The target was ribonuclease VapC19, from a bacterium of the Terrabacteria group. The site combined a helical face, carrying both hydrophobic and charged side chains, with neighbouring loops and a short strand that exposed several aspartates.

Target sequence: MKLIDTTIAVDHLRGEPAAAVLLAELINNGEEIAASELVRFELLAGVRESELAALEAFFSAVVWTLVTEDIARIGGRLARRYRSSHRGIDDVDYLIAATAIVVDADLLTTNVRHFPMFPDLQPPY

The starting binder was a 115-residue nanobody (VHH): QLQLVESGGGLVQAGGSMRLSCAASRNVRIDSMGWHRQAPGKQRELVAKIVMGMILYADSVKGRFTISRDNTKNTVYLQMNSLKVEDTAVYYCAALIMEQMKLYWGQGTQVTVSS

All structures and binding outcomes here were computed, not measured. Numbering runs sequentially along each chain and follows no antibody scheme.

At the start, the binder's CDR2 lay against the target's helices, with binder K49 forming a salt bridge to target D104, while CDR3 covered target I101 and the loop around F118. Each step was made on, and compared with, the best design so far, called the reference.

## Step 1: L103F

Binder L103, in CDR3, rested against target D104. In the L103F variant, the predicted hold on the target was much stronger. The ring reached target A105 as well as D104, and binder W105 also settled against D104, so the larger side chain probably filled spare room. This became the reference.

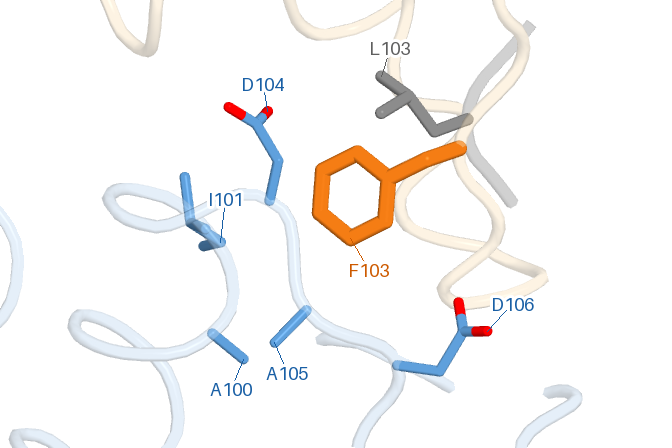
L103F, with the old side chain in gray, the new one in orange, and target residues including D104 and A105 in blue. The close-ups each come from a single predicted structure, whose polar contacts are dashed; the text counts only contacts that most of the models share.

## Step 2: M52F+M101V

Binder M52, in CDR2, lay against target R77 and L78 and hydrogen-bonded to R77 through its backbone. Binder M101, in CDR3, touched target A100, F118 and L121. The variant's predicted grip was far looser than before. No reliable binding pose emerged, so neither substitution could be singled out.

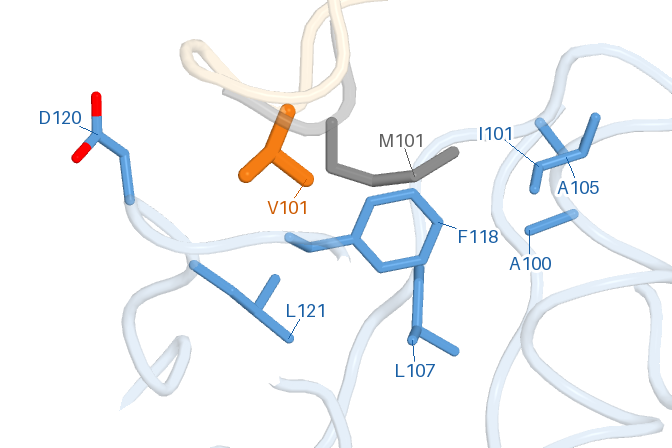
M101V among target A100, F118 and L121.

## Step 3: G53A

Binder G53, in CDR2, only grazed target R77. Changing it to alanine greatly loosened the predicted grip and left no trustworthy pose. So slight a contact did not explain the loss. The turn may need a backbone shape that glycine adopts easily, or lack room for a methyl group.

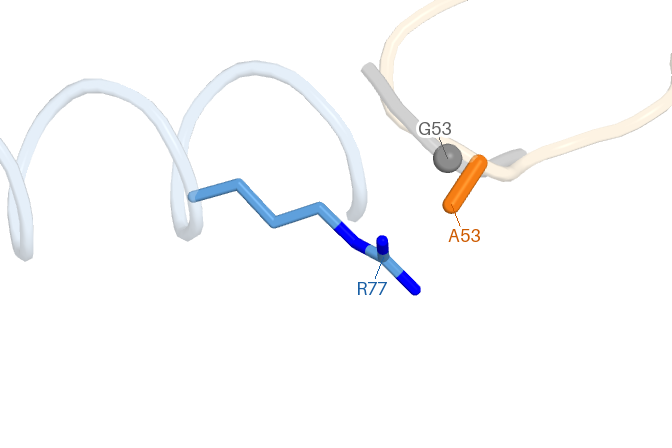
G53A beside target R77.

## Step 4: Q100M

Binder Q100, in CDR3, made only glancing contact with target D120. Q100M seemed to hurt predicted binding. Methionine was just as marginal there, so the contacts offered no explanation, although a polar side chain may suit the rim of the interface better.

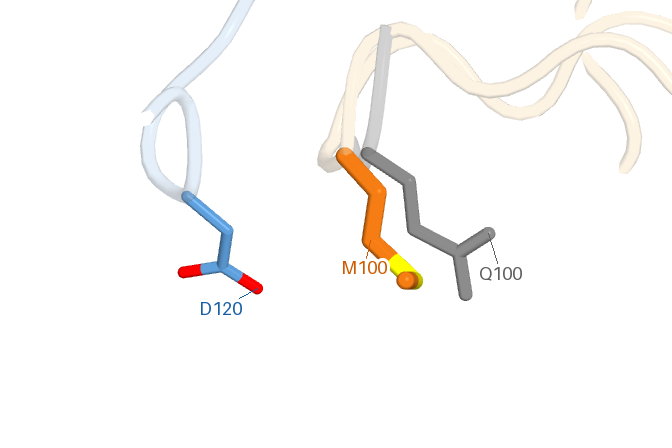
Q100M near target D120.

## Step 5: M101N

Binder M101 sat against target A100, F118 and L121. In the M101N variant, the modelled hold was weaker. Asparagine kept F118 and L121 but lost A100, and binder E99 lost its backbone hydrogen bond to target D120. A short polar amide was probably a poor match for this hydrophobic patch.

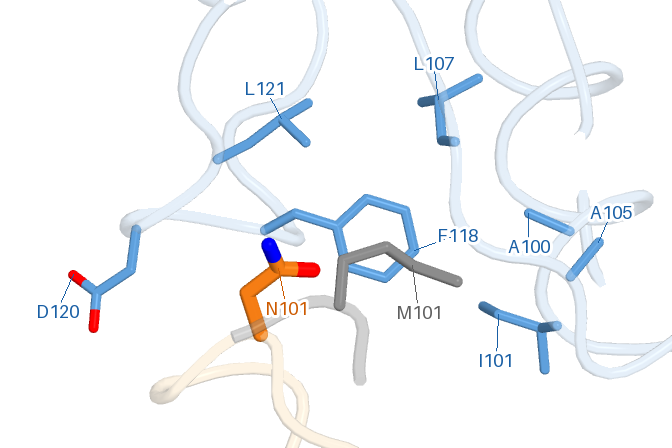
M101N with target A100, L107, F118 and L121.

## Step 6: E99T

Binder E99, in CDR3, touched target P119 and shared a backbone-to-backbone hydrogen bond with target D120, despite their like charges. The E99T variant's predicted grip was about as tight as before, and E99 stayed. Threonine preserved both contacts, while binder M101 lost target L121. Removing the repulsion was apparently not enough.

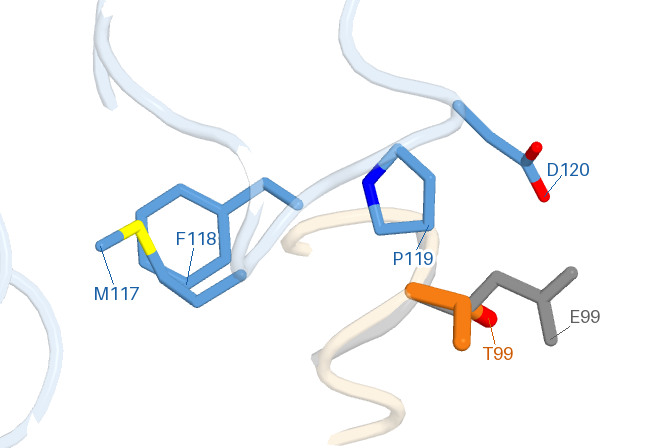
E99T beside target P119 and D120.

## Step 7: K49I+M52D+E99W+K102H

Besides its salt bridge to target D104, binder K49 hydrogen-bonded to the backbone of target I101 and V102. Binder M52 lay on target R77 and L78, E99 met target P119 and D120, and K102 brushed target D106. Altering all four loosened the predicted grip severely, with no dependable pose. Losing the lysine's polar network was a plausible cause, but was not tested alone.

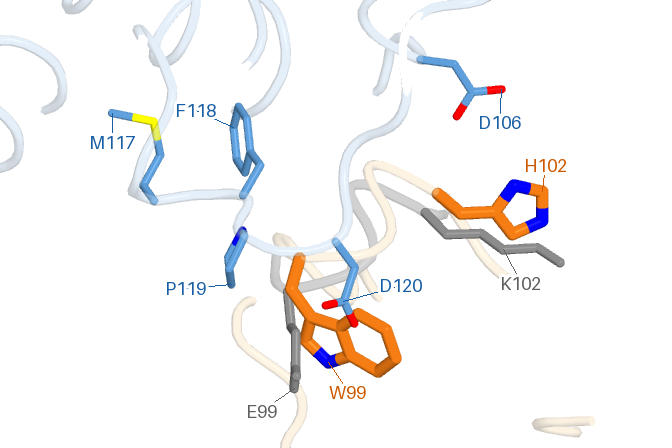
E99W and K102H laid onto the reference pose, near target D106, P119 and D120.

## Step 8: M54L+F103Y

Binder M54, in CDR2, lay across target R73, I74 and R77, and binder F103 against target D104 and A105. The pair seemed to hurt predicted binding badly. Leucine kept the same partners. Tyrosine hydrogen-bonded to the backbone of target A100 but lost A105, while binder V51 gained target I74 and binder M101 lost target L121. These modest shifts did not account for so large a drop.

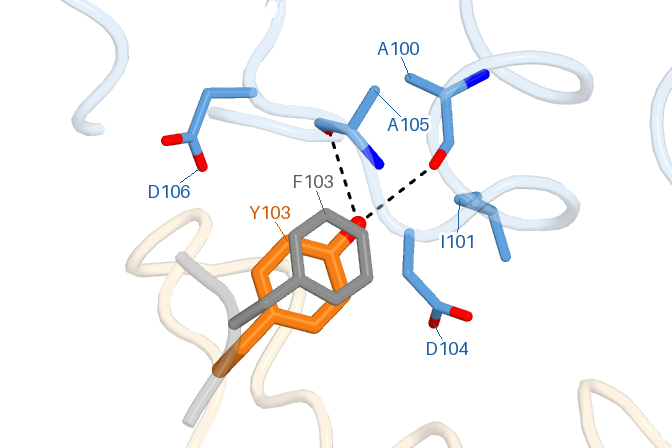
F103Y with target A100, D104 and A105.

## Step 9: M52L+F103Y

Binder F103, against target D104 and A105, again became tyrosine, this time with leucine replacing binder M52 on target R77 and L78. The predicted hold was weaker. L52 kept the backbone bond to R77 but no longer packed against it, and Y103 added the bond to target A100. That bond appeared in two poorer variants, so it may not have repaid the cost of stripping water from the hydroxyl, though neither variant isolated it.

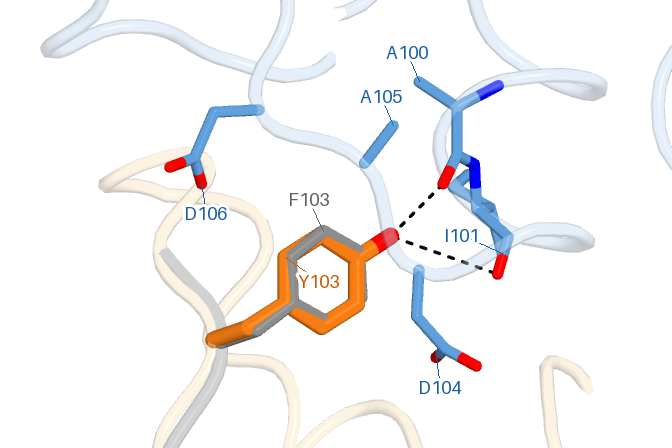
F103Y alongside target A100, I101, D104 and A105.

## Step 10: M54W+M101W

Binder M54 contacted target R73, I74 and R77, and binder M101 target A100, F118 and L121. The double tryptophan's computed grip was neither clearly tighter nor looser, so the reference stood. W54 added packing and a hydrogen bond with target D70, W101 lay on target D106 and F118, and binder D31 formed a salt bridge with target R81. However, binder E99 lost its backbone bond and binder F103 lost target D104. Gains and losses probably cancelled.

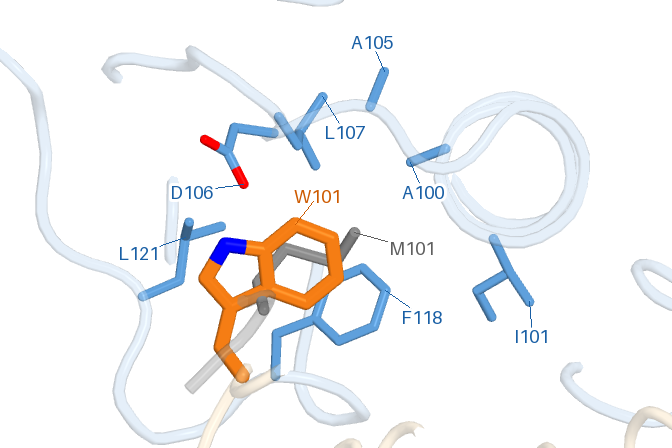
M101W near target A100, D106 and F118.

## Step 11: E99R

Binder E99 still touched target P119 and held its negative charge near target D120. Switching it to arginine tightened the predicted grip. R99 kept the backbone bond and added packing and a salt bridge with D120, although binder M98 lost target I101 and binder M101 lost target L121. Since neutral threonine had made little difference, the opposite charge was the likely benefit. E99R was carried forward.

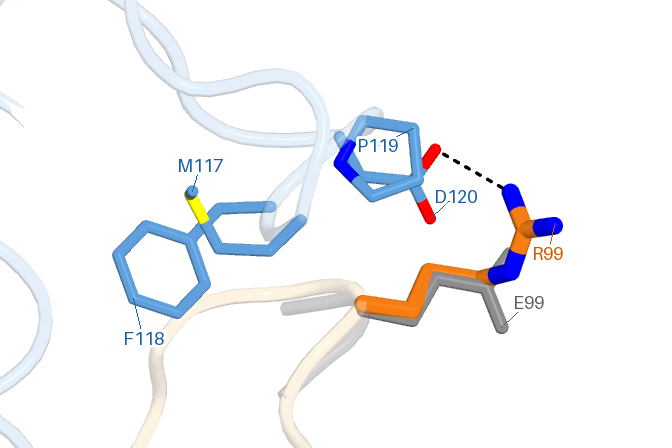
E99R beside target P119 and D120.

## Step 12: R99Y

Binder R99 lay on target P119 and paired with target D120. R99Y seemed to hurt predicted binding. Tyrosine retained P119 and the backbone bond, and binder M101 regained target L121, but the salt bridge and packing with D120 disappeared. This again suggested a preference for positive charge.

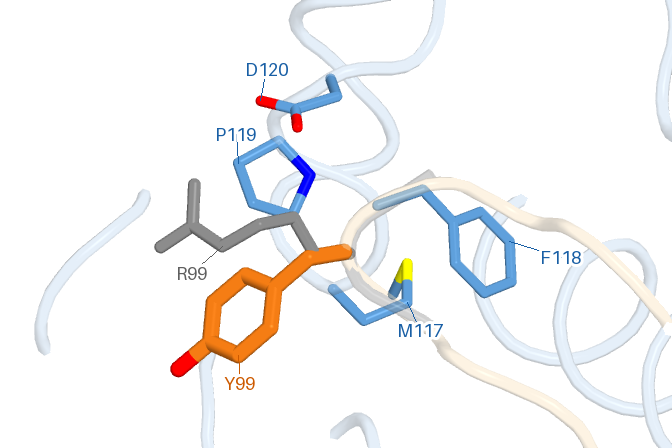
R99Y next to target P119 and D120.

## Step 13: L56I+M98Y+R99Y+F103V

Binder L56, in CDR2, touched target D70. In CDR3, M98 touched target M117 and F118, R99 paired with target D120, and F103 by now contacted target A100, I101, D104 and A105. With all four substitutions, the predicted hold was stronger, and this became the reference.

I56 added target V102, Y98 lay on target I101 and F118, Y99 packed against target P119 and D120 without a salt bridge, and V103 kept target D104 and A105. Binder K49 traded its hydrogen bond to target V102 for packing. Because R99Y alone had been unfavorable, the other substitutions probably compensated, perhaps through a better fit around target I101 and V102.

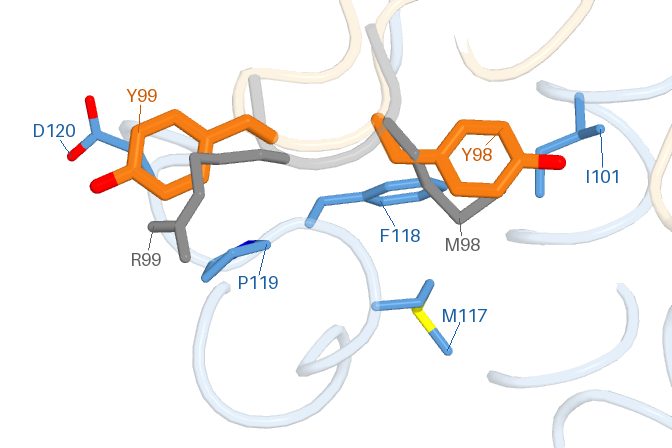
R99Y and M98Y with target I101, F118, P119 and D120.

## Step 14: V103F

Binder V103 rested on target D104 and A105. The V103F variant's predicted grip was far looser than before, and no credible pose remained. Phenylalanine had helped in step 1, so its surroundings evidently mattered. Binder F103 and Y98 had each reached target I101 in separate designs, and together they may have competed for space.

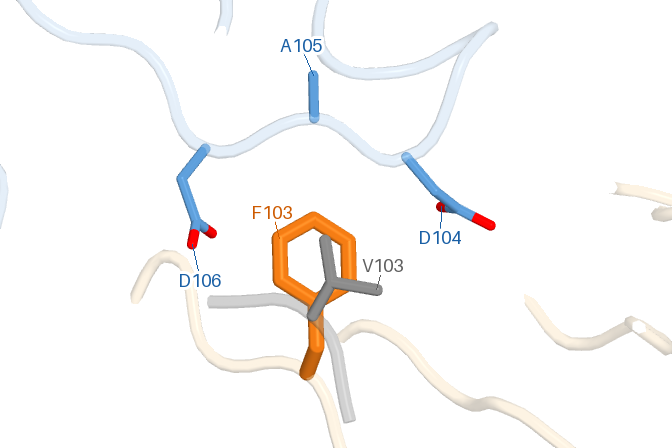
V103F near target D104, A105 and D106.

## Step 15: A94Y+Y99M+K102H+V103K

Binder A94 and K102 only skimmed target D104 and D106, respectively. Binder Y99 lay on target P119 and D120, and V103 on target D104 and A105. Altering these four greatly loosened the predicted grip, and the binder could not be placed reliably. The larger side chains at binder positions 94 and 103 may have crowded the interface, but the cause remained unresolved.

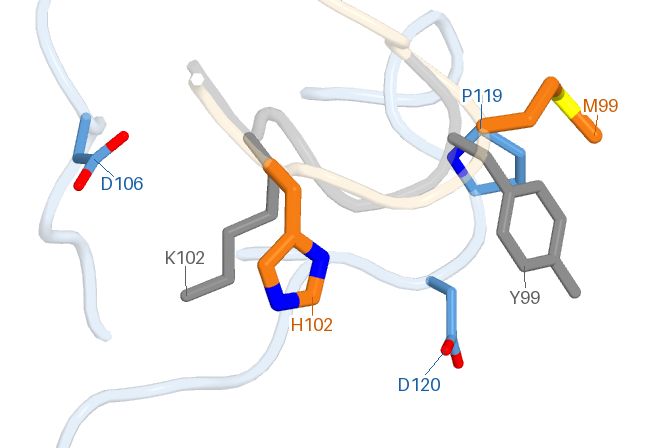
Y99M and K102H laid onto the reference pose, with target D106, P119 and D120.

## Step 16: Y99K+K102H

Binder Y99 packed against target P119 and D120, while binder K102 scarcely reached target D106. This pair seemed to help predicted binding and became the reference. K99 kept the backbone bond and restored a salt bridge to D120, and H102 packed against and hydrogen-bonded to D106. Either could have contributed, and the lysine fitted the earlier result with arginine.

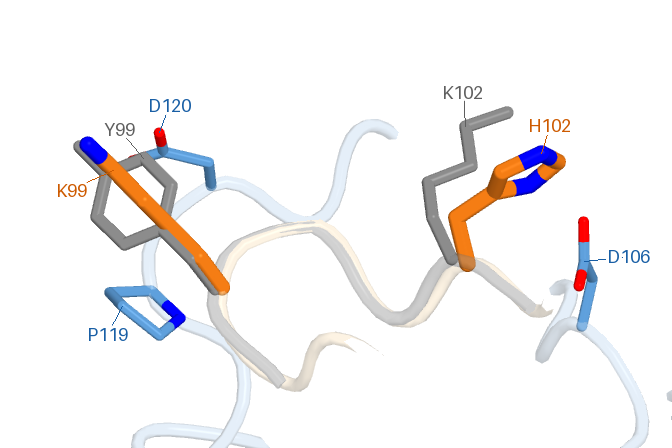
Y99K and K102H beside target D106, P119 and D120.

## Step 17: Y98M+V103F

Binder Y98 lay on target I101 and F118. Binder V103 touched target D104 and A105, with a backbone hydrogen bond to target D106. In this variant the predicted hold was weaker. M98 kept only F118, while F103 added target A100 and I101, and binder V51 lost target I74. Unlike in step 14, a pose survived, consistent with the idea of competing rings, although binder positions 99 and 102 also differed.

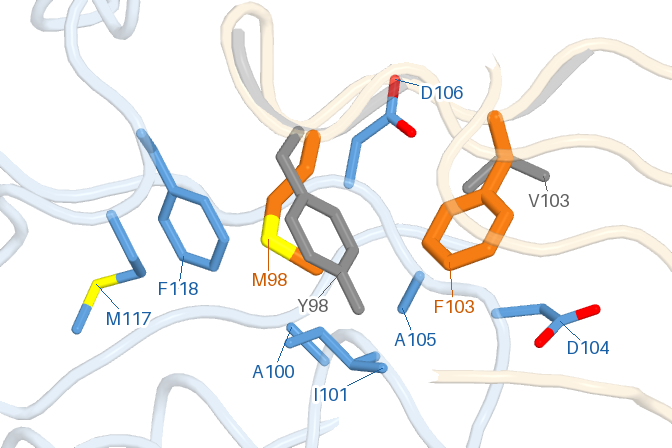
V103F and Y98M among target A100, I101, D104 and F118.

## The best design and what the target favored

The step 16 design ranked highest, with predicted binding far better than the start. It carried L56I+M98Y+E99K+K102H+L103V.

Final sequence: QLQLVESGGGLVQAGGSMRLSCAASRNVRIDSMGWHRQAPGKQRELVAKIVMGMIIYADSVKGRFTISRDNTKNTVYLQMNSLKVEDTAVYYCAALIYKQMHVYWGQGTQVTVSS

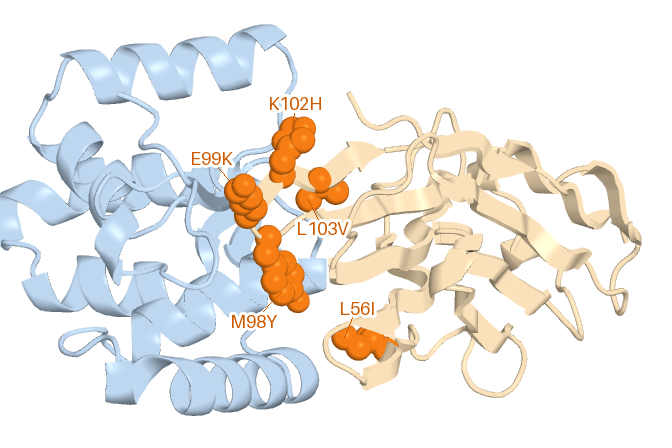
The whole final complex, with the target in pale blue, the binder in pale orange, and side chains that differ from the start as orange spheres.

On the helical face, the predictions favored hydrophobic CDR2 side chains, with binder V51, M52, M54 and I56 covering target D70, R73, I74, R77, L78 and V102. Target D104 was held by a salt bridge from binder K49, a hydrogen bond from framework H36 and packing from framework W105. Support for these came mainly from the modelled contacts, as none was varied alone.

In CDR3, the predictions favored a positive side chain at 99 facing target D120, with the backbone bond intact, and a sizeable hydrophobic residue such as methionine at 101 against target A100, L107 and F118. The best combination also placed binder L96 and Y98 on target I101, H102 on target D106, and a compact V103 on target D104 and A105.

The predictions argued against alanine at binder position 53, methionine at 100 and asparagine at 101, and less directly against tyrosine at 103. They also favored choosing binder positions 98 and 103 together, since phenylalanine at 103 helped greatly in the starting design with M98 but was very costly in a design carrying Y98.